# Antibody Fv designs against a WXG100 family type VII secretion target from Gammaproteobacteria

Target: MNKLNNITLTEYDFRQLNLMKETLGAYVENKIPLNVLIDRLRDLLDCLQDVNNEWKEQFYEHWLSLEQVYAVALDRNEPQSQYESYINDSVKGMDSLLGL

Starting Fv (heavy chain H: and light chain L:, each numbered sequentially; unprefixed residues are the target's): VH: EVQLQESGPSLVKPSQTLSLTCSVTGDSVTSDNWSWIRKFPGNKLEYMGYIFGNGLTYYHPSLKSRISITRDTSKNQYYLQLNSVTTEDTATYYCASTFSGVWGAGTTVTVSS VL: DIVLTQSPATLSVTPGDSVSLSCRASQSVSKLLHWYQQKSHESPRLLIKYATSRASGIPSRFSGSGSGTDFTLSINSVETEDFGMYFCQQLYNGTITFGGGTKLEIK

Computed backbone of the complex, before any changes:
């Protein structure tokens, strides 16, 4: 596991990582839909400046898995609830990486 | 280290089903998303579809009516079935891991009478 | 589908030259773009992950840049083993696509 709390973060990156955590929490609390979660996390991740590449790549793997599940649900015209266990796996992986 | 190896027939007749196997070593078939990709004569690559580590599948829309990707976690293998093949399905077929970016060596399949 | 357009189609160079290969996406793919090298009779080899990150074991003369729609693979001081095909791949959505390739050949 890449441990962000063992490296020096810029104030900007720290704020961006906290926004990512808040966005993930908002999804878990049903305050935003899945497509908004996907889009916001990608945008916030793209803005990170000094977070190491290994951490970002691990985050991208979880994000990509989430995007792919969403794409499958749309392609099949099926409710998101049928894919909840797949979504939760990705969300847990991202939450773990964000353990600030 | 992840390694992938394709196996199956090199010649298939039109209208038959193409069946290929990918054997995965160095990683569990449950730990990545696993894809089938083909390279046509003329070097065009087409992403055919993938199976998630948890078994969910996605298929390219142009193949959706005749493709199936399955897996056997006990053998650490995943499979391609392509039904109703035509000469246009002649290609080199690769299995590949999505996240690690490792590809098998490829297997050339010719569809001919 | 997201279309990836690679240019030039063929790039003829002398070993020691530095080159840049272009991949342009029809819509933003963020940084979700990989670069592969494929030599004759070999499987594709991952060079660059997520637009900018060199894969394990890839020489430092290879580098990637870009985000959104415009991406570049750079090879500083081309070596004889570098000749072959180069493909970009996008992973932005569930319909993963590839570019048409750039052939890097000896002048």
């Amino acid at each position: 596991m890449n441990k962000l709390n063992n490296i020096t973060l810029t104030e900007y990156d720290f704020r961006q990582l906290n926004l990512m955590k808040e966005t993930l929490g908002a999804y878990v609390e049903n305050k935003i839909p899945l497509n908004v979660l996907i889009d916001r996390l990608r945008d916030l991740l793209d803005c990170l400046q000094d977070v190491n590449n290994e951490w970002k790549e691990q985050f991208y793997e979880h994000w990509l898995s989430l995007e792919q599940v969403y794409a499958v649900a749309l392609d099949r015209n099926e409710p998101q609830s049928q894919y909840e266990s797949y979504i939760n796996d990705s969300v847990k992986g991202m939450d773990s990486l964000l353990g600030l | 280290e992840v390694q992938l190896q394709e196996s199956g027939p090199s010649l298939v007749k039109p209208s038959q089903t193409l069946s290929l196997t990918c054997s995965v070593t160095g990683d569990s078939v449950t730990s990545d998303n696993w894809s089938w990709i083909r390279k046509f004569p003329g070097n065009k690559l087409e992403y055919m579809g993938y199976i998630f580590g948890n078994g969910l599948t996605y298929y390219h829309p142009s193949l959706k009516s005749r493709i199936s990707i399955t897996r056997d976690t006990s053998k650490n293998q995943y499979y391609l079935q392509l039904n109703s093949v035509t000469t246009e399905d002649t290609a080199t077929y690769y299995c590949a891991s999505t996240f690690s970016g490792v590809w098998g060596a490829g297997t050339t399949v010719t569809v001919s009478s | 589908d997201i279309v990836l357009t690679q240019s030039p189609a063929t790039l003829s160079v002398t070993p020691g030259d530095s080159v840049s290969l272009s991949c342009r996406a029809s819509q933003s793919v963020s940084k979700l773009l990989h670069w592969y090298q494929q030599k004759s009779h070999e499987s594709p080899r991952l060079l660059i992950k997520y637009a900018t990150s060199r894969a394990s074991g890839i020489p430092s003369r290879f580098s990637g840049s870009g985000s959104g729609t415009d991406f570049t693979l750079s090879i500083n001081s081309v070596e004889t083993e570098d000749f072959g095909m180069y493909f970009c791949q996008q992973l932005y959505n569930g319909t993963i696509t590839f570019g048409g390739g750039t052939k890097l050949e000896i002048k």

Every structure and binding outcome here comes from a model, and none has been measured.

## The heavy-chain loops around Tyr86 and Gln68

Carrying H:Leu56→Ile and L:Gly94→Phe, the binder is predicted to form a far weaker interaction than the starting design. Originally, H:Leu56 in CDR-H2 rests against Val72, Tyr83 and Tyr86, while L:Gly94 in CDR-L3 grazes Glu67 and Ala71. The new design cannot be placed reliably on the target. Either the altered branching or the added ring could spoil the fit.

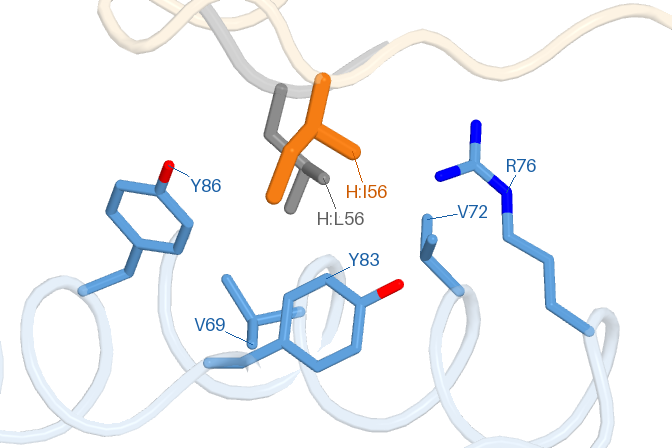
H:Leu56→Ile near Val72, Tyr83 and Tyr86, with the old side chain gray, the new one orange and target residues blue. Throughout, dashed lines are the polar contacts of just the one model drawn; the text follows the consensus of the predictions, so the two can differ.

The binder with H:Asn33→Asp and H:Asn54→Pro roughly matches the starting design in predicted binding. H:Asp33 keeps the CDR-H1 hydrogen bond to Gln68, and H:Pro54 still lies against Tyr86. Both replacements do the old jobs, which may explain the tie.

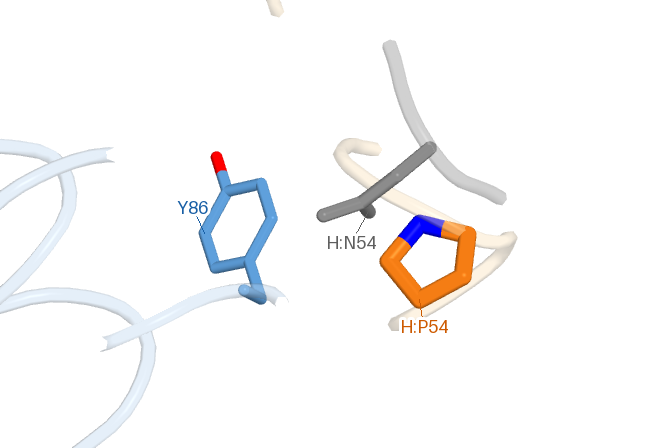
H:Asn54→Pro beside Tyr86.

When introduced into CDR-H3, H:Phe99→Tyr has little effect on predicted binding. The ring keeps its contacts with Glu61 and Leu64, and the tyrosine adds hydrogen bonds to Gln68 and the Ser65 backbone. These may only repay the cost of taking a hydroxyl out of water. The starting design remains the current lead.

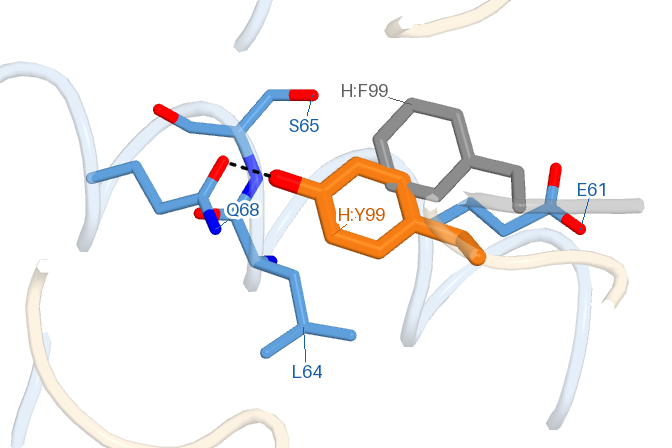
H:Phe99→Tyr among Glu61, Leu64, Ser65 and Gln68.

The binder bearing H:Asn54→Glu is predicted to outperform the current lead, and takes its place. Asparagine simply lies against Tyr86, whereas glutamate keeps that contact and adds a backbone hydrogen bond to the same residue. No salt bridge appears, so the benefit may lie in how the loop settles.

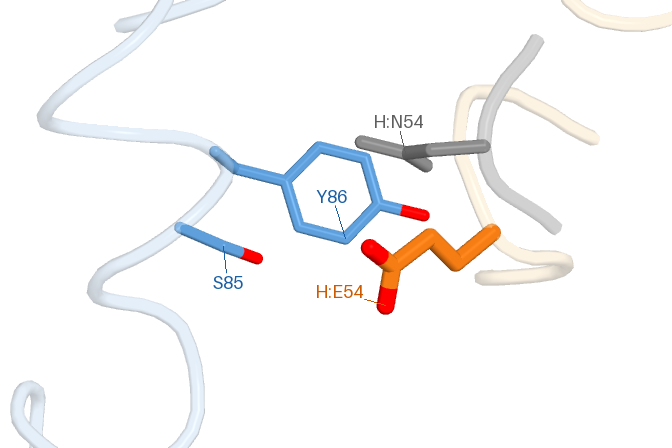
H:Asn54→Glu beside Ser85 and Tyr86.

With the H:Glu54→Ile variant, the prediction is worse binding. Isoleucine retains both the Tyr86 contact and the backbone bond, so that bond alone does not explain glutamate's advantage. H:Tyr58 also loses touch with Asp75. The position may prefer a flexible, polar side chain, and glutamate stays.

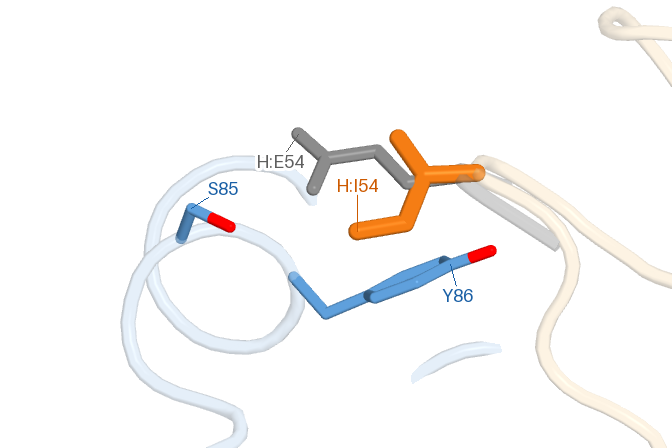
H:Glu54→Ile beside Ser85 and Tyr86.

## The light-chain face and CDR-H2

Carrying L:Ser53→Asn, the binder forms a stronger modelled interaction and becomes the current lead. In CDR-L2, serine hydrogen-bonds to Glu57 and touches the target's own Asn53. The longer amide can both donate and accept, and it hydrogen-bonds to both residues, a plausible source of the gain.

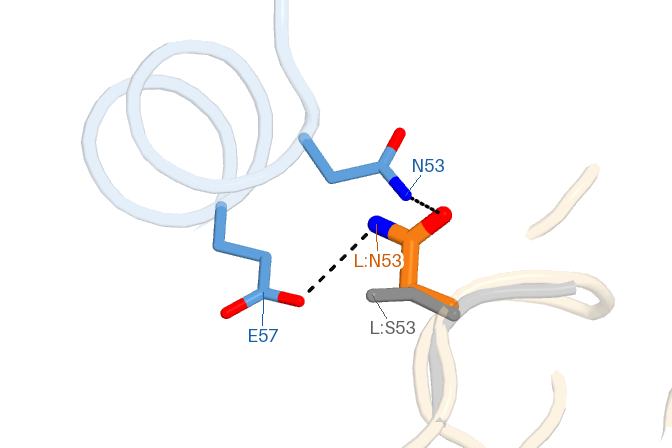
L:Ser53→Asn with the target's Asn53 and Glu57.

The binder with L:Leu32→Asn and L:Gly94→Pro is predicted to fall far short of the current lead, and has no dependable bound arrangement. L:Leu32 in CDR-L1 normally covers Tyr60, Trp63 and Leu64, a hydrophobic patch ill suited to an amide. L:Gly94 makes a backbone hydrogen bond to Glu67 in the current lead, and proline both stiffens the backbone and removes its NH. Either change could be responsible.

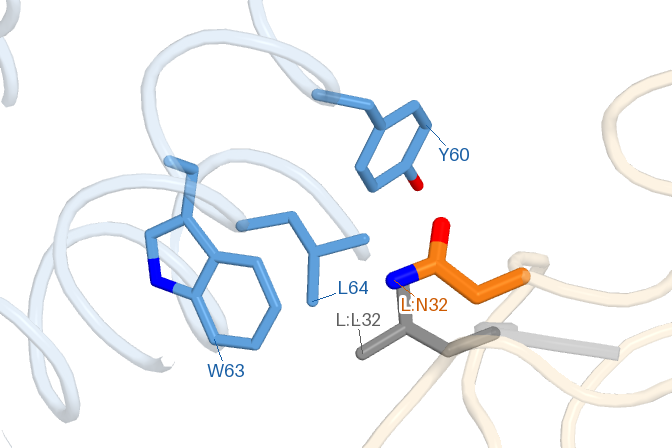
L:Leu32→Asn facing Tyr60, Trp63 and Leu64.

Introduced into CDR-H2, H:Gly53→Leu improves predicted binding and is carried forward. Glycine hardly reaches Tyr86, while leucine sets a nonpolar side chain against it. H:Phe52 gains contact with Val72 and H:Tyr58 with Ala71. The added packing apparently outweighs the loss of the H:Leu56 contact with Val72, the H:Glu54 backbone bond and the L:Asn53 bond to the target's Asn53.

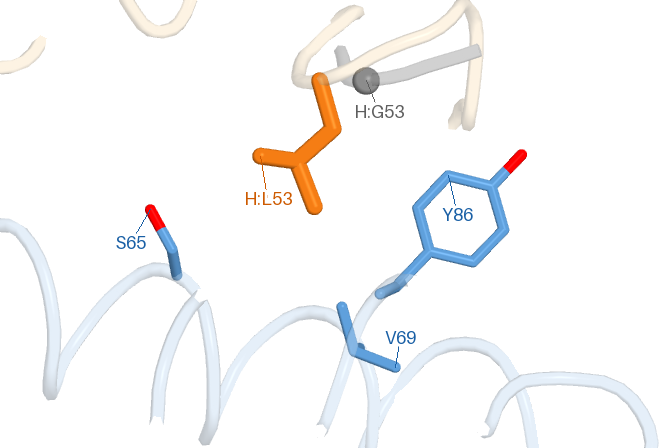
H:Gly53→Leu near Ser65, Val69 and Tyr86.

The binder bearing H:Tyr50→Arg performs far below the current lead in the prediction. Arginine keeps tyrosine's contact with Gln68 and even adds a hydrogen bond. However, H:Phe52 loses Val69, H:Leu56 loses Tyr86 and H:Tyr58 loses Ala71. A charged, flexible side chain seems to support the surrounding CDR-H2 packing less well than the ring does.

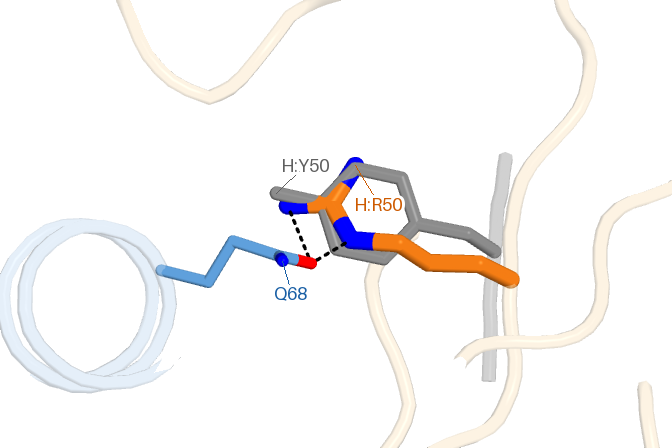
H:Tyr50→Arg beside Gln68.

## CDR-L3 between Arg42 and Ala71

As for the variant with L:Leu91→Gly and L:Tyr92→Arg, it is expected to bind about as well as the current lead, which stays. Position 91 only skims Leu64 and Glu67 with either residue. L:Arg92 trades tyrosine's hydrogen bond and packing with Arg42 for a salt bridge to Glu67 and contact with Trp63. It also puts a positive charge near Arg42, and that repulsion may offset the gains.

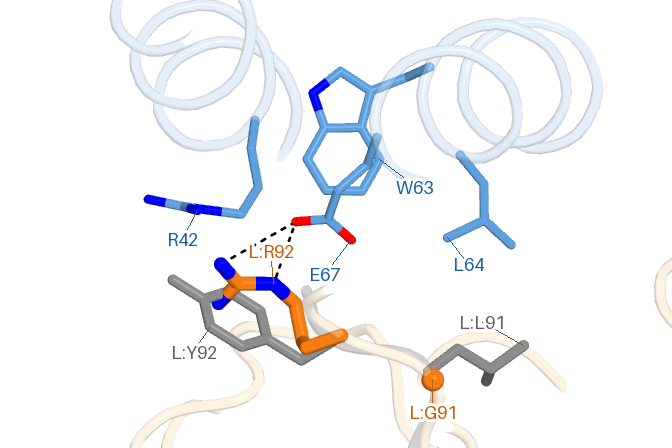
L:Tyr92→Arg and L:Leu91→Gly near Arg42, Trp63, Leu64 and Glu67.

Carrying L:Gly94→Tyr, the binder forms a much weaker predicted interaction. Where glycine makes only glancing contact, tyrosine presses against Glu67, Gln68 and Ala71 and makes a backbone hydrogen bond to Glu67. Meanwhile H:Tyr58 loses Val72 and Asp75, and L:Ser30 loses Arg42. The ring may act as a wedge, and crowding here could also explain the earlier phenylalanine design.

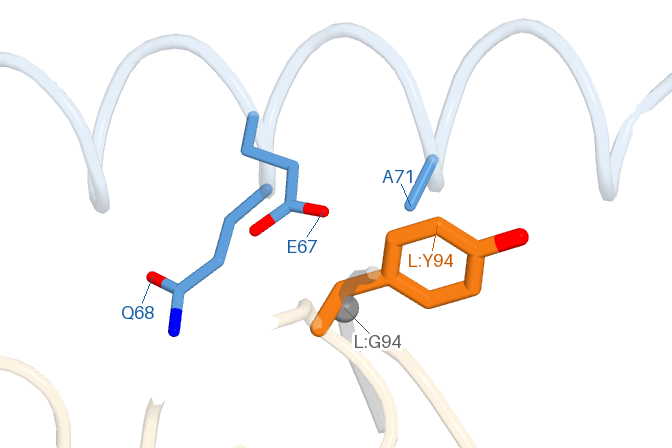
L:Gly94→Tyr against Glu67, Gln68 and Ala71.

## Nonpolar contacts from Tyr60 to Tyr86

The binder with L:Tyr50→Val is predicted to underperform the current lead by a wide margin, with no convincing placement on the target. This CDR-L2 tyrosine spans Glu57, Tyr60 and Leu64. Valine is also hydrophobic, but probably too short to cover that stretch of helix.

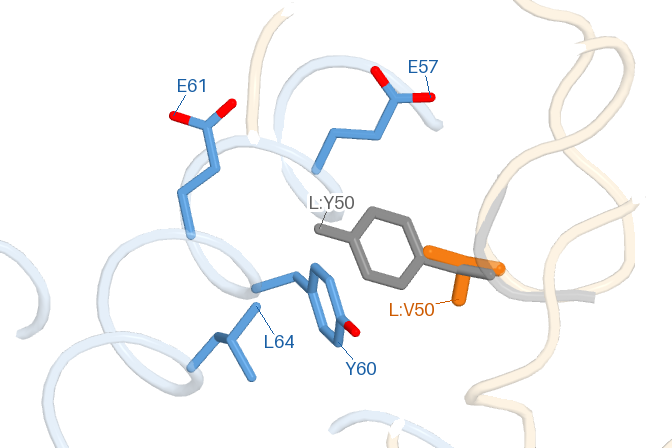
L:Tyr50→Val near Glu57, Tyr60, Glu61 and Leu64.

When introduced into this binder, H:Leu56→Asn severely impairs predicted binding, and the model again fails to settle on a complex. Leucine nestles against Tyr83 and Tyr86. Asparagine is similar in shape but polar, which suggests that these rings need a nonpolar partner.

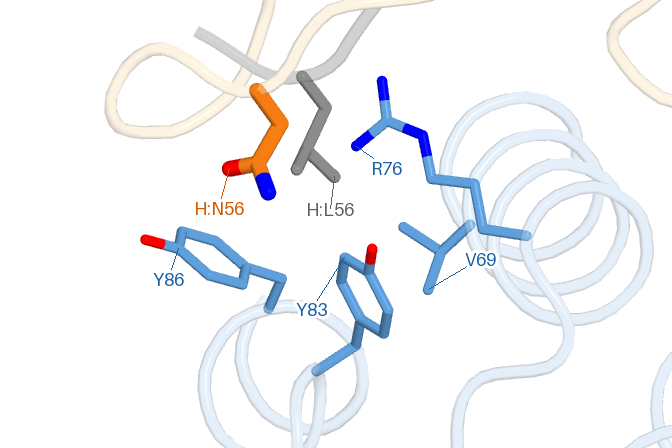
H:Leu56→Asn near Val69, Arg76, Tyr83 and Tyr86.

The binder bearing H:Tyr58→Leu and L:Tyr92→Lys is computed to outperform the current lead, and both changes are kept. H:Leu58 covers Ala71, Val72 and Asp75 just as tyrosine does, so an aromatic ring looks unnecessary there. L:Lys92 gives up the hydrogen bond to Arg42 and only brushes Arg42 and Glu67, while L:Ser30 picks up a hydrogen bond to Arg42. The contacts do not clearly explain the gain, and neither change can be credited alone.

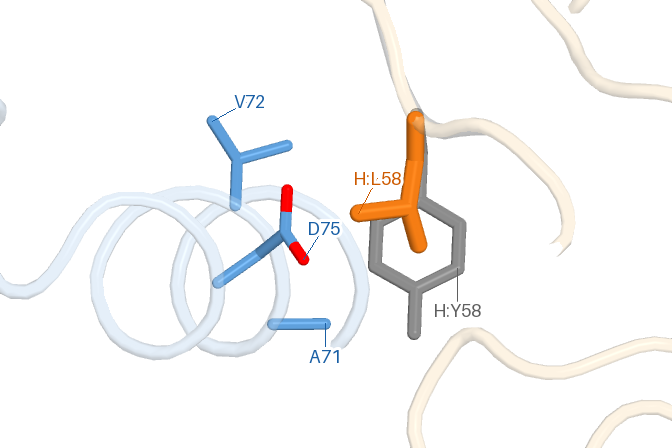
H:Tyr58→Leu against Ala71, Val72 and Asp75.

For the H:Glu54→Trp variant, the forecast is weaker binding. Glutamate now touches only Tyr86, while tryptophan also reaches Ser65 and Val69. As with isoleucine, a hydrophobic replacement loses to glutamate, perhaps because glutamate is more at ease in the surrounding water.

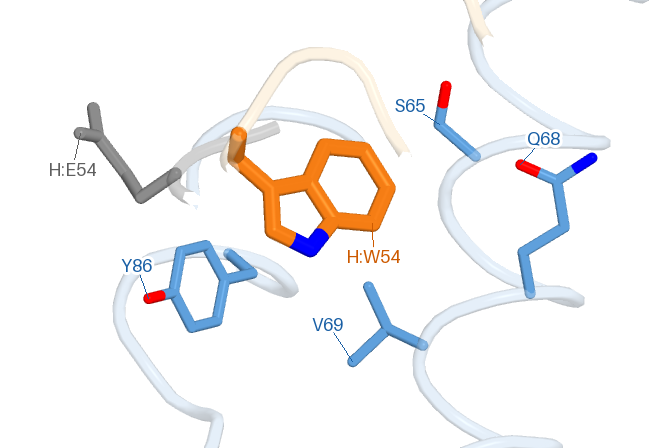
H:Glu54→Trp among Ser65, Gln68, Val69 and Tyr86.

## Around Glu57 and Gln68

Carrying L:Lys49→Ser, the binder forms a predicted interaction on a par with that of the current lead. This framework position swaps a salt bridge with Glu57 for a hydrogen bond to it. A neutral polar partner appears sufficient but offers no gain, so lysine stays.

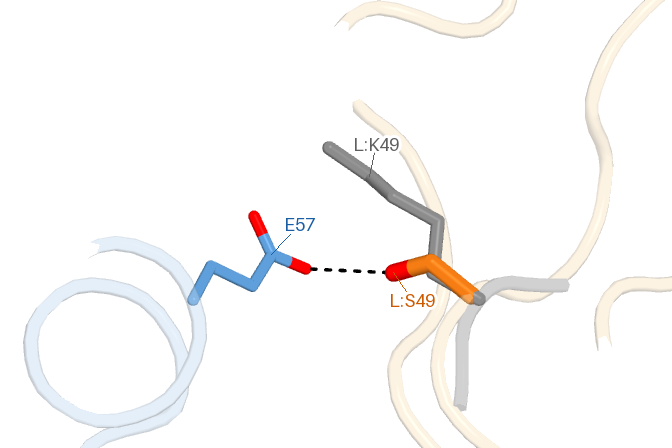
L:Lys49→Ser beside Glu57.

The binder with H:Tyr50→Leu is predicted to underperform the current lead. Leucine scarcely reaches Gln68, against which tyrosine rests. H:Leu58 gains Gln68 but loses Asp75, and H:Thr57 loses its backbone hydrogen bond to Arg76. As with arginine, removing the ring seems to unsettle the rest of CDR-H2.

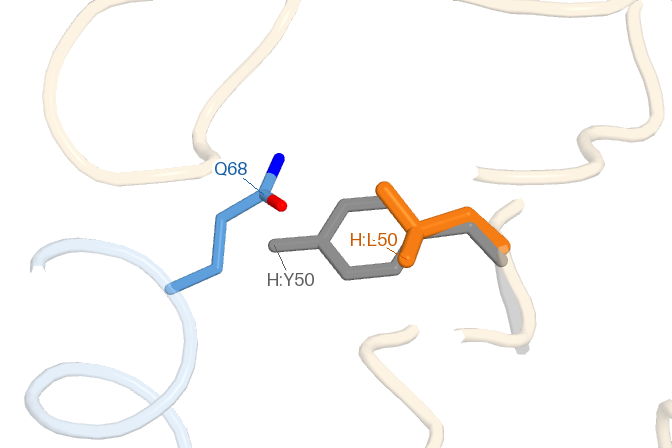
H:Tyr50→Leu beside Gln68.

Introduced into CDR-L2, L:Tyr50→Pro sharply reduces predicted binding. Proline keeps the contact with Tyr60 but loses Glu57 and Leu64, and a new hydrogen bond from L:Lys31 to the Asp46 backbone does not compensate. Together with the valine result, this points to a need for tyrosine's breadth.

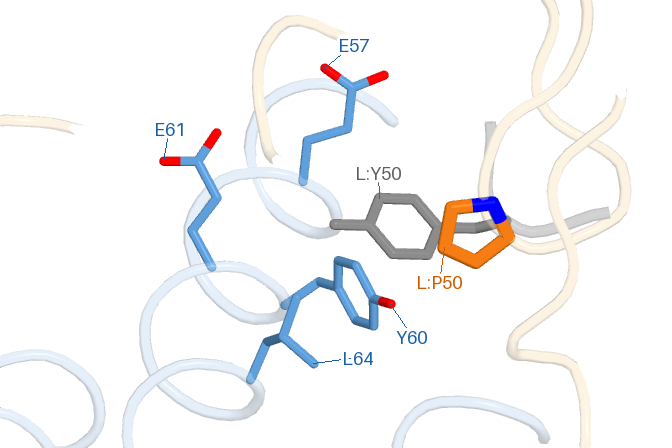
L:Tyr50→Pro near Glu57, Tyr60, Glu61 and Leu64.

## What this target wants from a binder

The best design overall combines H:Gly53→Leu, H:Asn54→Glu, H:Tyr58→Leu, L:Ser53→Asn and L:Tyr92→Lys. It is predicted to bind far better than the starting design, with a confidently modelled interface.

Final Fv: VH: EVQLQESGPSLVKPSQTLSLTCSVTGDSVTSDNWSWIRKFPGNKLEYMGYIFLEGLTLYHPSLKSRISITRDTSKNQYYLQLNSVTTEDTATYYCASTFSGVWGAGTTVTVSS VL: DIVLTQSPATLSVTPGDSVSLSCRASQSVSKLLHWYQQKSHESPRLLIKYATNRASGIPSRFSGSGSGTDFTLSINSVETEDFGMYFCQQLKNGTITFGGGTKLEIK

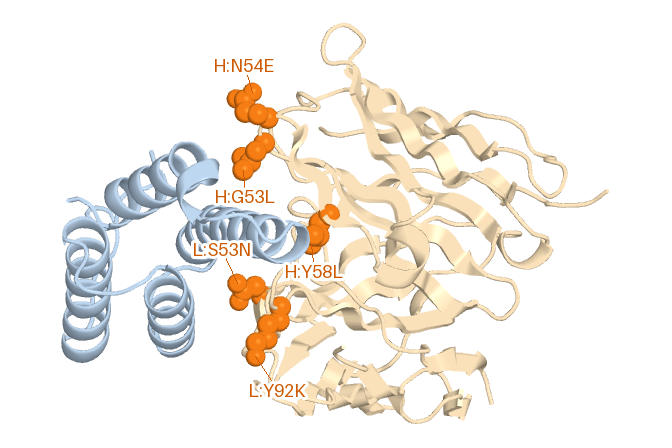
The whole final complex, with the target pale blue, the binder pale orange and side chains that differ from the start as orange spheres.

The predictions favor nonpolar coverage of two helical patches. On the heavy-chain side, H:Leu53 and H:Leu56 meet Tyr86, with H:Leu56 also touching Tyr83, while H:Phe52 and H:Leu58 cover Val69, Ala71 and Val72 between them. On the other patch, L:Tyr50, L:Leu32 and H:Phe99 cover Tyr60, Trp63 and Leu64. Tyrosine is preferred over the replacements tried at both L:50 and H:50, the latter resting on Gln68.

Around these patches, the predictions favor polar side chains: glutamate at H:54, asparagine at L:53, and lysine or serine at L:49 facing Glu57. L:Ser30 with Arg42, H:Asn33 with Gln68, H:Thr57 with Arg76 and H:Lys64 with Asp75 supply further polar links.

They argue against shrinking L:Tyr50, making H:56 polar, or putting a hydrophobic isoleucine or tryptophan at H:54. L:94 is best left as glycine, since every design that replaces it fares far worse. Extra hydrogen bonds or contacts are no guarantee of better predicted binding, especially when neighbouring residues lose their packing in exchange.